Substitutions in a small binder for a bacterial Mut7-C RNAse domain

The target is a Mut7-C RNAse domain-containing protein from Bacteria. Target sequence: MQQKTTLSKSAQNPRFVADVHLGRLALYLRMLGFDTRYGNDFRDEELGADVIRQRRILLSRDRQLVQRAGPEVGYLVREQDPGKQLAEVCARFDLKGRARPFSLCLRCNRLVVAVDKKDIEARLEPDTRKRFHRFFMCTKCGRIYWAGSHYERMKRFIERYL
The binder is a 67-residue minibinder built mostly of helices. Starting binder sequence: MISGIKSEASLNMAVALIALYADFGPEELKEELDKFRKETGLDKKFKNFDEFYEFAKKVLDEFIKEN

Co-folded model of the target and the binder:
């Protein structure tokens, strides 16, 4: 009886691991706020461990690799164009309504956290300091992100093209 | 030293938008990206859209290599 509940929990915020050939797809998924592991030199053993231990969905164009992962956690990406791949994955896993654009550090794959402008003001270029008021930071790499029109533009893109 | 806050985080977000533009190619996304460049102050660093676009593509390529 409880298996259906478990699947429901895992589908609420899916996490991915992407095969070496899906780097742009991985970036796009991170842009939408979906935790996506990616590495140029991942071996098949490492990908398998991510699927099992971390309960990640494997995204790959390698049919045999997807078959070994199984249909519940492996997904064969059919499209070749990275933008179409993003649309394909968004449709398959119902991601459109779950997106939190720019909530992850694109490099570190970690949630950015809100910071008080006064705490980081000395680190801002003068024009950025004058024009923007909401800031976020990656706790791993320390990069500062700020809220701007890019968030609304990404939301419109999601609505129109995905 | 060239320390301090850079616009790298905003450039990473701009790379995301540029990458989608490059893969989809519609003119309205190009216009939105140019407007984004001006609204964020990146127009002081990149005087025109072509410079901004080429830099964003370079950052995307570096992201792929690093991961």
């Amino acid at each position: 009886m409880q298996q259906k509940t478990t699947l429901s929990k895992s589908a609420q915020n899916p996490r991915f691991v992407a095969d070496v050939h899906l780097g742009r797809l991985a970036l796009y998924l991170r842009m939408l706020g979906f935790d996506t592991r990616y590495g140029n030199d991942f071996r098949d053993e490492e990908l398998g461990a991510d699927v099992i231990r971390q309960r990640r969905i494997l995204l790959s164009r390698d049919r045999q690799l997807v078959q070994r992962a199984g249909p519940e956690v492996g997904y064969l990406v059919r499209e070749q164009d990275p933008g179409k791949q993003l649309a394909e994955v968004c449709a398959r896993f119902d991601l459109k309504g779950r997106a939190r654009p720019f909530s992850l550090c694109l490099r570190c794959n970690r949630l950015v956290v809100a910071v008080d402008k006064k705490d980081i003001e000395a680190r801002l270029e003068p024009d950025t300091r004058k024009r923007f008021h909401r800031f976020f930071m990656c706790t791993k790499c320390g990069r500062i992100y700020w809220a701007g029109s890019h968030y609304e533009r990404m939301k419109r893109f999601i609505e129109r093209y995905l | 030293m060239i320390s301090g806050i850079k616009s790298e985080a905003s450039l990473n977000m701009a790379v995301a938008l540029i990458a989608l533009y490059a893969d989809f190619g519609p003119e309205e996304l190009k216009e939105e990206l140019d407007k984004f460049r001006k609204e964020t102050g990146l127009d002081k660093k990149f005087k025109n859209f072509d410079e901004f676009y080429e830099f964003a593509k370079k950052v995307l390529d570096e992201f792929i290599k690093e991961n």

The site on the target combines two kinds of surface. Leu27, Met31, Phe102, Leu106, Met154 and Phe157 offer nonpolar contact, with Tyr28, Tyr145, Trp146 and His150 adding aromatic rings. Around them stand the positively charged Arg24, Arg107, Arg143, Arg153 and Arg160. Every structure and every binding outcome below is computed from models, not measured, so whether any of these designs really binds is unknown. The starting binder is the first template, and it has no reliably modelled position on the target. Each candidate is compared with the template of the moment, and replaces it only if predicted to be better.

Problem: Would substituting alanine 9 to methionine in binder helix 1 and glutamate 39 to valine in helix 2 leave the binder binding the target any differently from the template?
Solution: Yes, more weakly, by prediction. Neither the old nor the new residues have a dependable modelled place on the target, so the contacts cannot explain the decline. Both substitutions add nonpolar surface, but nothing shows where it would go. The template stays as it is.

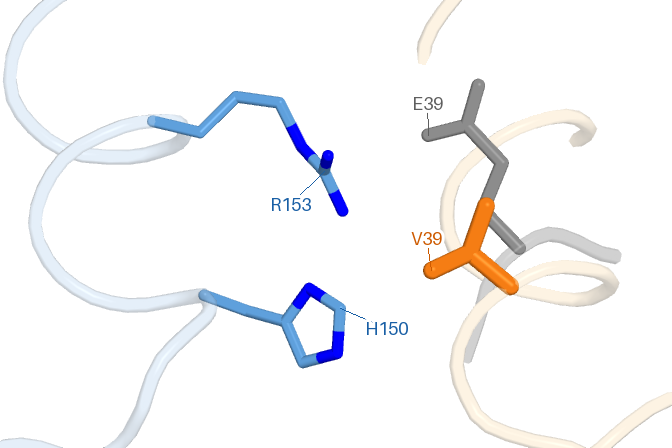
Close-up of glutamate 39 to valine, with the old side chain in gray, the new one in orange and the target's His150 and Arg153 in blue. In every panel, a dashed line is a polar contact in that particular model; only those that persist from model to model count as bonds in the text.

Problem: Tell me whether isoleucine 5 to leucine, in the loop before helix 1, together with glutamate 39 to arginine in helix 2, leaves the binder binding the target better or worse than the template.
Solution: Worse, according to the prediction. Again neither version is placed reliably, and no contact accounts for the result. Leucine 5 is a near match for isoleucine in size and polarity, while arginine 39 reverses a charge, but the two are not tested apart. The template is unchanged.

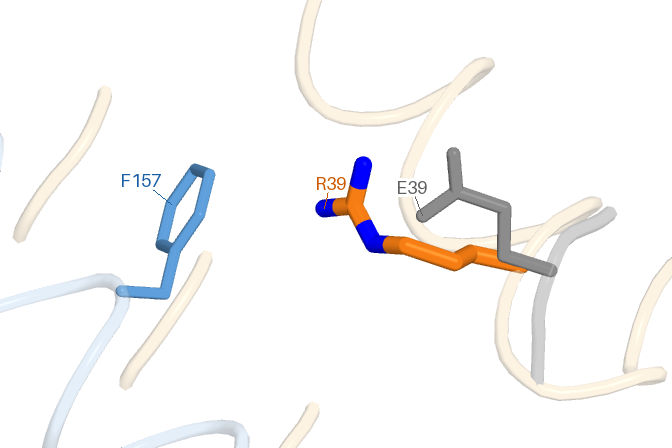
Close-up of glutamate 39 to arginine, with the target's Phe157.

Problem: Evaluate how alanine 16 to methionine and alanine 22 to leucine, both in helix 1, plus lysine 35 to aspartate in helix 2, affect this binder compared with the template.
Solution: It probably outperforms the template. The binder now has a modelled pose in which methionine 16 sits among the target's Met31, Phe102, Leu106 and Met154. Leucine 22 makes slight contact with Arg24, and aspartate 35 forms a salt bridge with Arg153. A likely reason is that the new side chains match their surroundings, nonpolar with nonpolar and acid with arginine, though their shares cannot be separated. All three substitutions are carried forward.

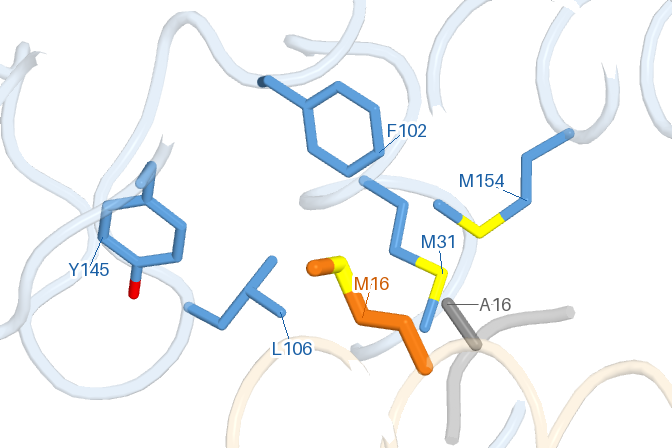
Close-up of alanine 16 to methionine, with the target's Met31, Phe102, Leu106, Tyr145 and Met154.

Problem: Is the candidate with serine 10 to asparagine and asparagine 12 to arginine in helix 1, and threonine 40 to lysine at helix 2, a stronger binder?
Solution: No, it is predicted to be a much weaker binder. In the template, asparagine 12 hydrogen-bonds to the target's Arg143 and rests against it, while serine 10 and threonine 40 each lightly touch Glu125, Thr128 and Trp146. None of the replacements has a trustworthy modelled contact. Arginine 12 would probably repel Arg143, since both are positively charged. The template is kept.

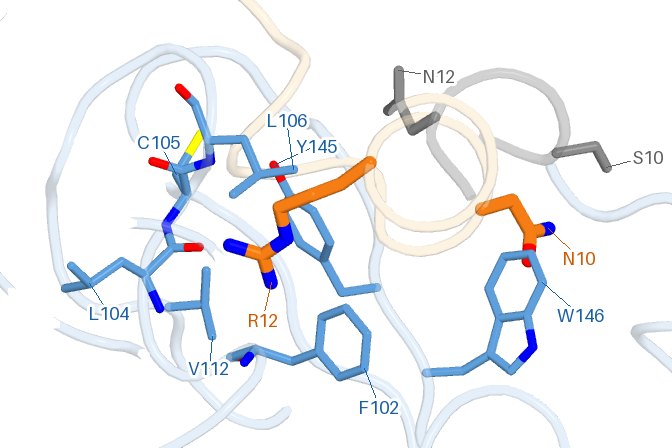
Close-up of asparagine 12 to arginine and serine 10 to asparagine, with the target's Phe102, Leu104, Cys105, Leu106, Val112, Tyr145 and Trp146.

Problem: If we introduced methionine 16 to tyrosine in helix 1, threonine 40 to histidine in helix 2 and glycine 41 to asparagine in the loop after it, should we expect the binder to improve?
Solution: No, expect a large decline, on the model's evidence. The template's methionine 16 lies against the target's Met31, Phe102, Leu106 and Met154. Threonine 40 has only slight contacts, and so does glycine 41, with Asp127. The candidate loses its reliable pose. Tyrosine's rigid ring may fit the nonpolar cluster less easily than flexible methionine, but the other two substitutions could also contribute. The template stands.

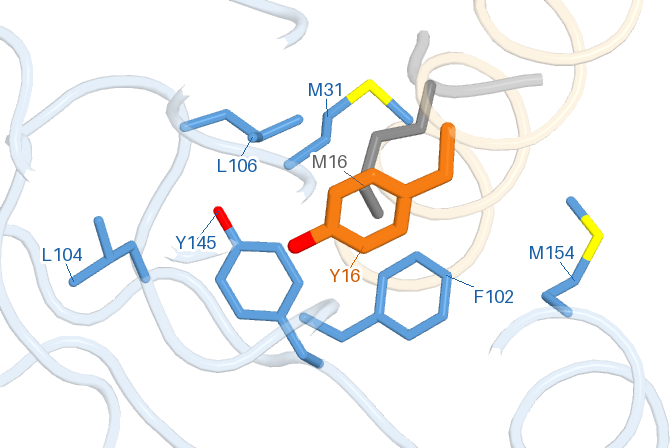
Close-up of methionine 16 to tyrosine, with the target's Met31, Phe102, Leu104, Leu106, Tyr145 and Met154.

Problem: Would methionine 13 to isoleucine in helix 1, isoleucine 64 to arginine in helix 3 and asparagine 67 to aspartate at the chain's end leave the binder binding the target any differently from the template?
Solution: Yes, far more weakly, by prediction. Methionine 13 sits against the target's Trp146 and isoleucine 64 against Gly23. Asparagine 67 hydrogen-bonds to Arg30, touches Tyr38 and shares a backbone-to-backbone hydrogen bond with Asn40. None of this is reliably retained. Arginine 64 may cost most by putting a charge where a nonpolar side chain had been, but the trio is not separated. The template does not change.

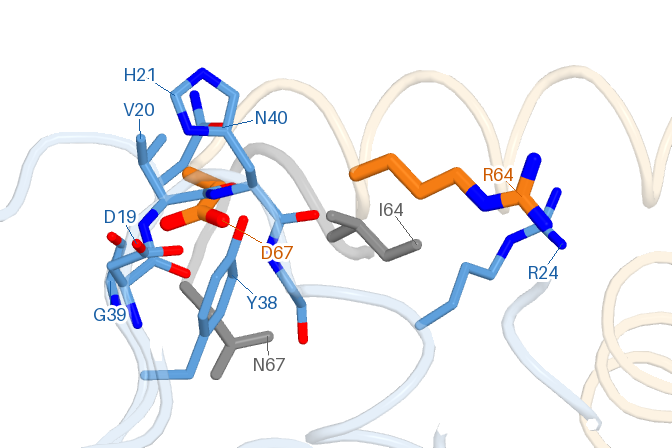
Close-up of asparagine 67 to aspartate and isoleucine 64 to arginine, with the target's Asp19, Val20, His21, Leu22, Arg24, Tyr38, Gly39 and Asn40.

Problem: Tell me whether glutamate 8 to histidine and serine 10 to methionine, both in helix 1, leave the binder binding the target better or worse than the template.
Solution: Worse, the prediction says. Glutamate 8 forms a salt bridge with the target's Arg143, whereas serine 10 makes only slight contact with Glu125, Thr128 and Trp146. Neither replacement has a dependable contact. Histidine lacks the negative charge that pairs with arginine, which probably matters here. The template is retained.

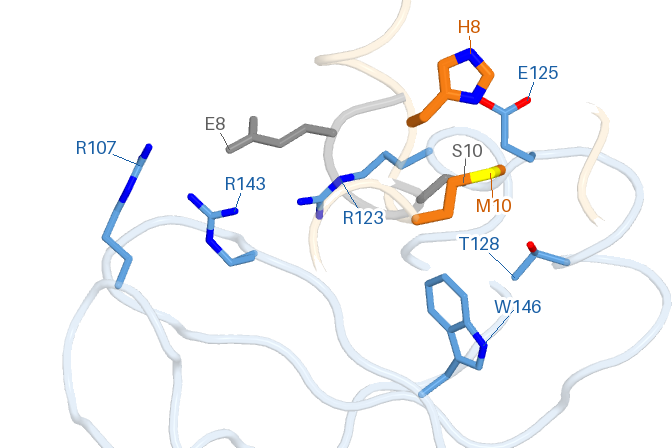
Close-up of glutamate 8 to histidine and serine 10 to methionine, with the target's Arg107, Arg123, Glu125, Thr128, Arg143 and Trp146.

Problem: Evaluate how threonine 40 to aspartate in helix 2 and phenylalanine 63 to isoleucine in helix 3 affect this binder compared with the template.
Solution: It probably underperforms the template. Phenylalanine 63 lies against the target's Leu27, Leu106 and Arg107, while threonine 40 makes the same slight contacts as before. The candidate's pose is not reliable. Isoleucine is nonpolar too, but it lacks the broad aromatic ring, which may leave this patch less well covered. The template goes on unaltered.

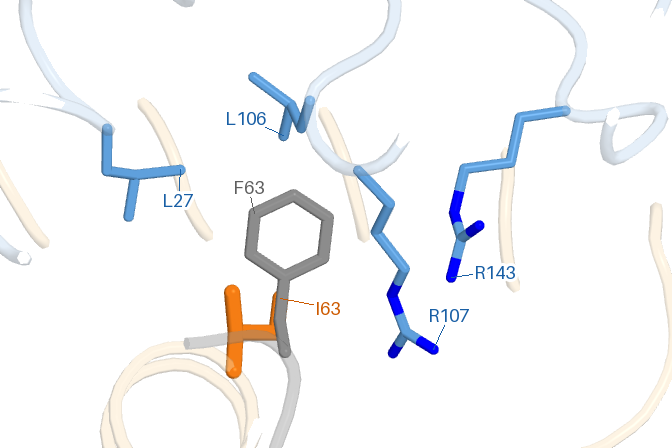
Close-up of phenylalanine 63 to isoleucine, with the target's Leu27, Leu106, Arg107 and Arg143.

Problem: Is the candidate with methionine 16 to arginine in helix 1 and phenylalanine 36 to glutamine in helix 2 a stronger binder?
Solution: No, it is expected to be a far weaker binder. Methionine 16 occupies the nonpolar cluster of the target's Met31, Phe102, Leu106 and Met154, and phenylalanine 36 rests against Trp146 and His150. Both replacements lose any well-supported contact. The likely problem is polarity, because each puts a polar or charged group where a nonpolar one had been. The template is not replaced.

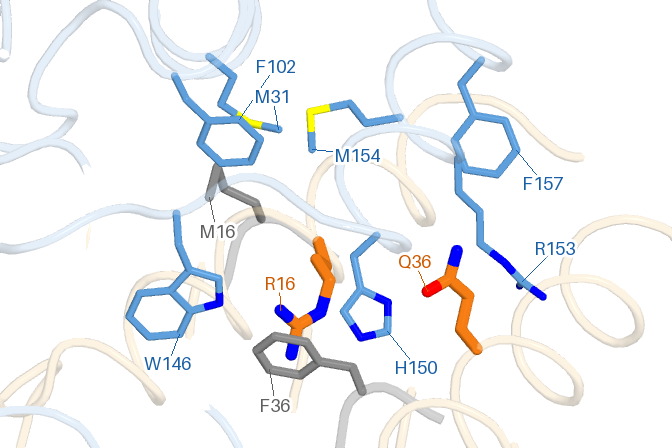
Close-up of methionine 16 to arginine and phenylalanine 36 to glutamine, with the target's Met31, Phe102, Trp146, His150, Arg153, Met154 and Phe157.

Problem: If we introduced aspartate 23 to glutamine in helix 1 and glutamate 39 to leucine in helix 2, should we expect the binder to improve?
Solution: No, expect a decline, as modelled. Aspartate 23 forms a salt bridge with the target's Arg24, hydrogen-bonds to Tyr28 and also touches Pro82. Glutamate 39 forms a salt bridge with Arg131 and a hydrogen bond to His150. The candidate keeps none of these with any confidence. Both substitutions remove a negative charge that faces an arginine, a plausible cause of the loss. The template remains.

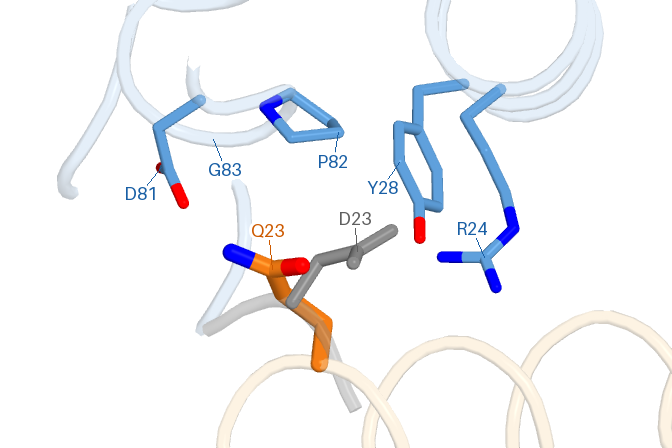
Close-up of aspartate 23 to glutamine, with the target's Arg24, Tyr28, Asp81, Pro82 and Gly83.

Problem: Would alanine 9 to asparagine in helix 1 and proline 26 to serine in the loop between helices 1 and 2 leave the binder binding the target any differently from the template?
Solution: Yes, far more strongly, by prediction. Alanine 9 only lies against the target's Ile144 and Trp146. Asparagine 9 sits against Tyr145 and Trp146, and its side chain hydrogen-bonds to the backbone of Trp146. Serine 26 touches Phe157 slightly, where proline has no steady contact. Nearby, glutamate 8 gains a salt bridge with Arg107, while methionine 13 leaves Trp146 and lysine 6 leaves Glu125. Asparagine's hydrogen bond to the strand may help, though serine 26 is not ruled out. Both substitutions enter the template.

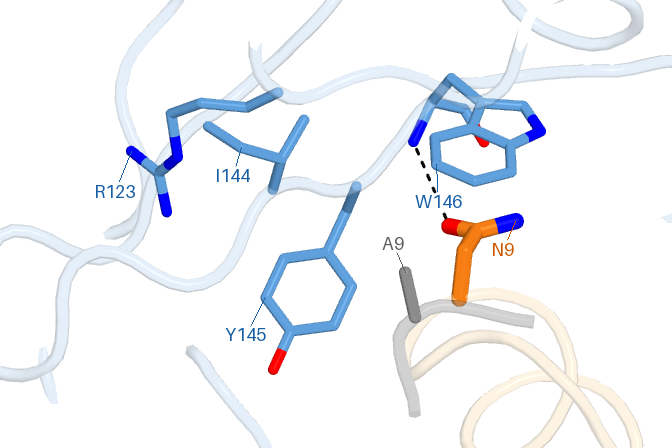
Close-up of alanine 9 to asparagine, with the target's Arg123, Ile144, Tyr145 and Trp146.

Problem: Tell me whether methionine 13 to aspartate and leucine 20 to glutamate in helix 1, with leucine 29 to alanine in helix 2, leave the binder binding the target better or worse than the template.
Solution: Much worse, the prediction indicates. Aspartate 13 hydrogen-bonds to the target's His150 but gives up Tyr151 and Met154. Glutamate 20 gains a salt bridge with Arg153 but leaves Tyr28, Met31, Met154 and Ile158. Alanine 29 loses leucine's contact with Phe157. The pose shifts, and glutamate 8 loses its salt bridge with Arg107. The new polar links probably do not repay the lost nonpolar contact. The template holds.

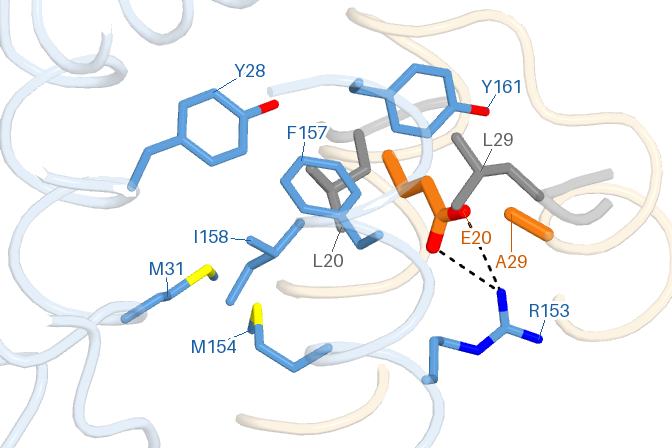
Close-up of leucine 20 to glutamate and leucine 29 to alanine, with the target's Tyr28, Met31, Arg153, Met154, Phe157, Ile158 and Tyr161.

Problem: Evaluate how phenylalanine 24 to tyrosine in helix 1 and phenylalanine 63 to aspartate in helix 3 affect this binder compared with the template.
Solution: It probably underperforms the template by a wide margin. Tyrosine 24 gains a hydrogen bond to the backbone of the target's Gly83 and keeps Phe157 and Tyr161, but loses Tyr28. Aspartate 63 forms a salt bridge with Arg143 yet abandons Leu27, Leu106 and Arg107. The pose shifts, and glutamate 8 loses its own link to Arg143. Trading an aromatic ring for a small acid at position 63 may be the costlier step, but this is not isolated. The template stays put.

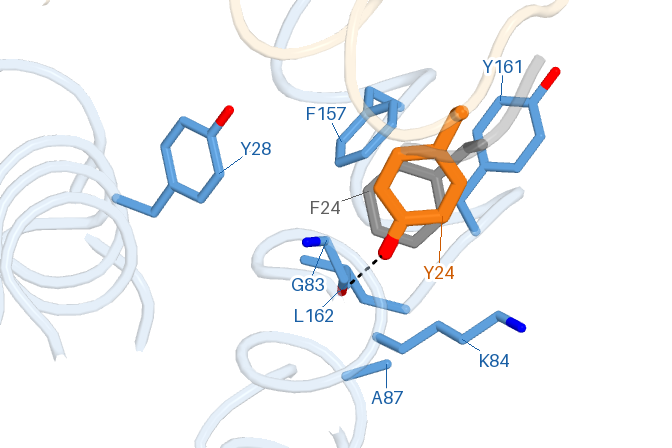
Close-up of phenylalanine 24 to tyrosine, with the target's Tyr28, Gly83, Lys84, Ala87, Phe157, Tyr161 and Leu162.

Problem: Is the candidate with leucine 11 to glutamine in helix 1 and glutamate 39 to glycine in helix 2 a stronger binder?
Solution: No, it is a much weaker binder by prediction. Residue 11 touches the target's Arg107 only slightly in either form. Glutamate 39 hydrogen-bonds to His150, while glycine 39 merely grazes Asp127 and Arg131. Asparagine 9 also moves its hydrogen bond from the backbone of Trp146 to that of Ile144. Glycine has no side chain with which to reach His150, which probably contributes. The template is left alone.

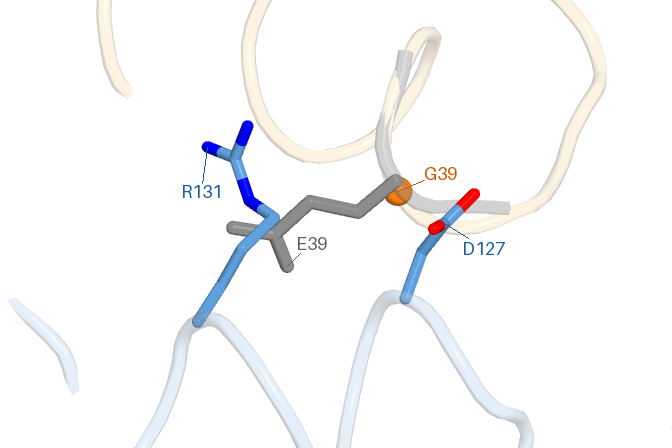
Close-up of glutamate 39 to glycine, with the target's Asp127 and Arg131.

Problem: If we introduced glutamate 28 to glutamine in helix 2 and leucine 60 to phenylalanine in helix 3, should we expect the binder to improve?
Solution: No, expect a steep decline, according to the model. Glutamate 28 forms a salt bridge with the target's Arg160, but glutamine 28 touches that residue only slightly. Phenylalanine 60 sits more firmly against Arg24 than leucine did. Elsewhere, glutamate 8 loses its salt bridge with Arg107 and its contact with Tyr145. Glutamine is neutral and cannot form a salt bridge, a likely part of the loss. The template persists.

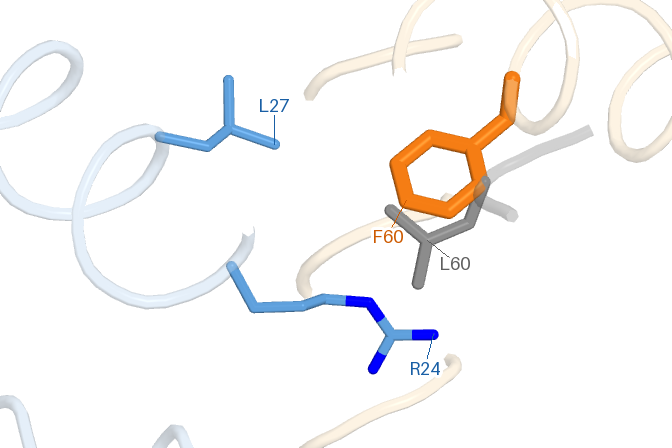
Close-up of leucine 60 to phenylalanine, with the target's Arg24 and Leu27.

Problem: Would isoleucine 2 to methionine, near the start of the chain, and serine 10 to aspartate in helix 1 leave the binder binding the target any differently from the template?
Solution: Yes, more strongly, by prediction. Yet neither position has a steady target contact before or after. The visible changes are elsewhere, with serine 7 now against the target's Trp146 and phenylalanine 24 reaching Leu162. Those contacts do not show why the substitutions help, so the cause stays open. Both are carried forward.

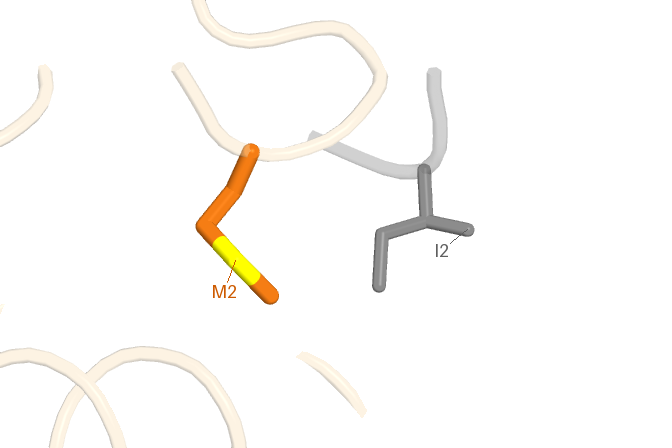
Close-up of isoleucine 2 to methionine, with no target residue close enough to be drawn.

Problem: Tell me whether leucine 20 to tryptophan and aspartate 23 to glutamate in helix 1, with phenylalanine 63 to glutamate in helix 3, leave the binder binding the target better or worse than the template.
Solution: Far worse, the prediction suggests. Leucine 20 lies against the target's Tyr28, Met31 and Met154. Aspartate 23 bonds with Arg24 and Tyr28, despite the like charge of Asp81 nearby, and phenylalanine 63 covers Leu106 and Arg107. The candidate has no reliable pose. Tryptophan may simply be too bulky for leucine's place, though any of the three could be responsible. The template is preserved.

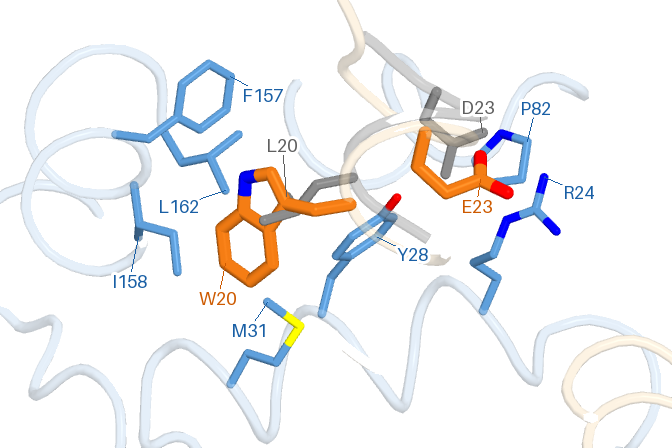
Close-up of aspartate 23 to glutamate and leucine 20 to tryptophan, with the target's Arg24, Tyr28, Met31, Pro82, Phe157, Ile158 and Leu162.

Problem: Evaluate how glutamate 39 to threonine in helix 2 and isoleucine 64 to methionine in helix 3 affect this binder compared with the template.
Solution: It probably matches the template. Threonine 39 keeps the hydrogen bond to the target's His150. Methionine 64 stays against Gly23 and gains Leu27, but gives up Arg24 and Tyr38. Aspartate 35 regains a salt bridge with Arg153, while leucine 60 leaves Arg24. The near tie probably reflects the similar chemistry at both positions. With no predicted gain, neither substitution is adopted.

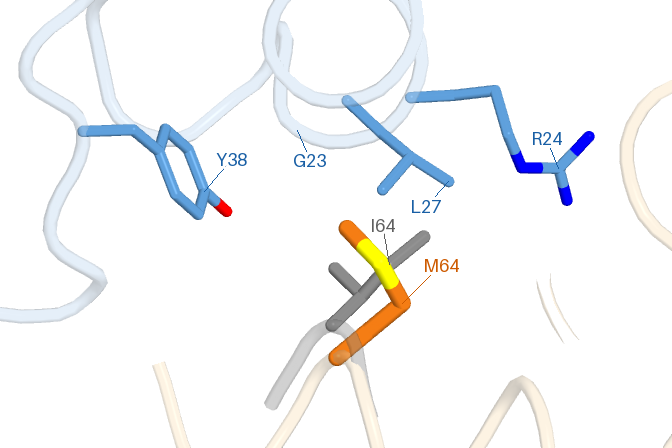
Close-up of isoleucine 64 to methionine, with the target's Gly23, Arg24, Leu27 and Tyr38.

Problem: Is the candidate with glutamate 8 to arginine in helix 1 and glutamate 32 to glutamine in helix 2 a stronger binder?
Solution: No, it is predicted to be a far weaker binder. Glutamate 8 bridges the target's Arg107 and Arg143, while arginine 8 turns to Glu125 instead. Glutamine 32 still rests against Arg153 but loses the salt bridge to it and the hydrogen bond to His150. Asparagine 9 also leaves the backbone of Trp146. Losing negative charge beside arginines is the likely common fault. Neither substitution is kept.

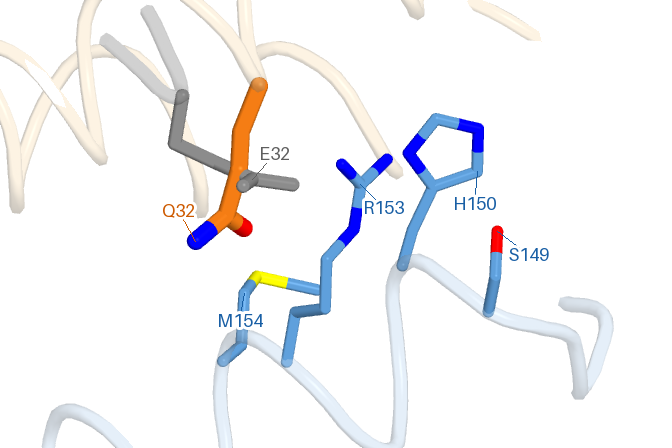
Close-up of glutamate 32 to glutamine, with the target's Ser149, His150, Arg153 and Met154.

The best design overall is therefore the template that gained methionine 2 and aspartate 10, which also carries asparagine 9, methionine 16, leucine 22, serine 26 and aspartate 35. It is predicted to bind far better than the starting binder, with a confidently modelled interface. Best binder sequence: MMSGIKSENDLNMAVMLIALYLDFGSEELKEELDDFRKETGLDKKFKNFDEFYEFAKKVLDEFIKEN

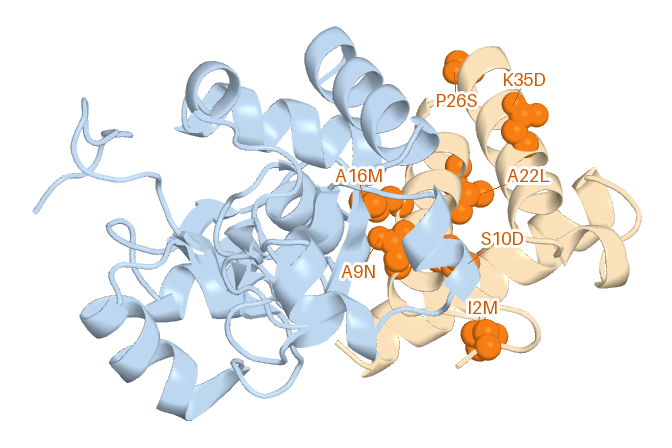
The whole final complex, with the target in pale blue, the binder in pale orange and the side chains that differ from the start shown as orange spheres.

What this target wants, as far as the predictions go, is a nonpolar core ringed by acids. In the core, they favor methionine at 16, among Met31, Phe102, Leu106 and Met154, where tyrosine and arginine both appear in losing candidates. They also favor leucine at 20, where glutamate and tryptophan fare badly, and phenylalanine at 63, where isoleucine, aspartate and glutamate do. Position 64 seems to accept isoleucine or methionine, but not arginine.

Around that core, the predictions favor glutamate at 8 facing Arg107 and Arg143, aspartate at 23 facing Arg24, and glutamate at 28 and 32 facing Arg160 and Arg153. Neutral or positive replacements at these positions all occur in losing candidates, and so does the longer acid at 23. Position 39 seems to need a side chain that can hydrogen-bond to His150, which glutamate and threonine both do. Asparagine at 9 suits the strand edge at Trp146.

The things to avoid, then, are polar groups in the nonpolar core, lost or reversed charge beside the arginines, and extra bulk at position 20. These lessons remain tentative, because every candidate combines at least two substitutions and none is tested alone. The gain that came with methionine 2 and aspartate 10 is still unexplained by contacts.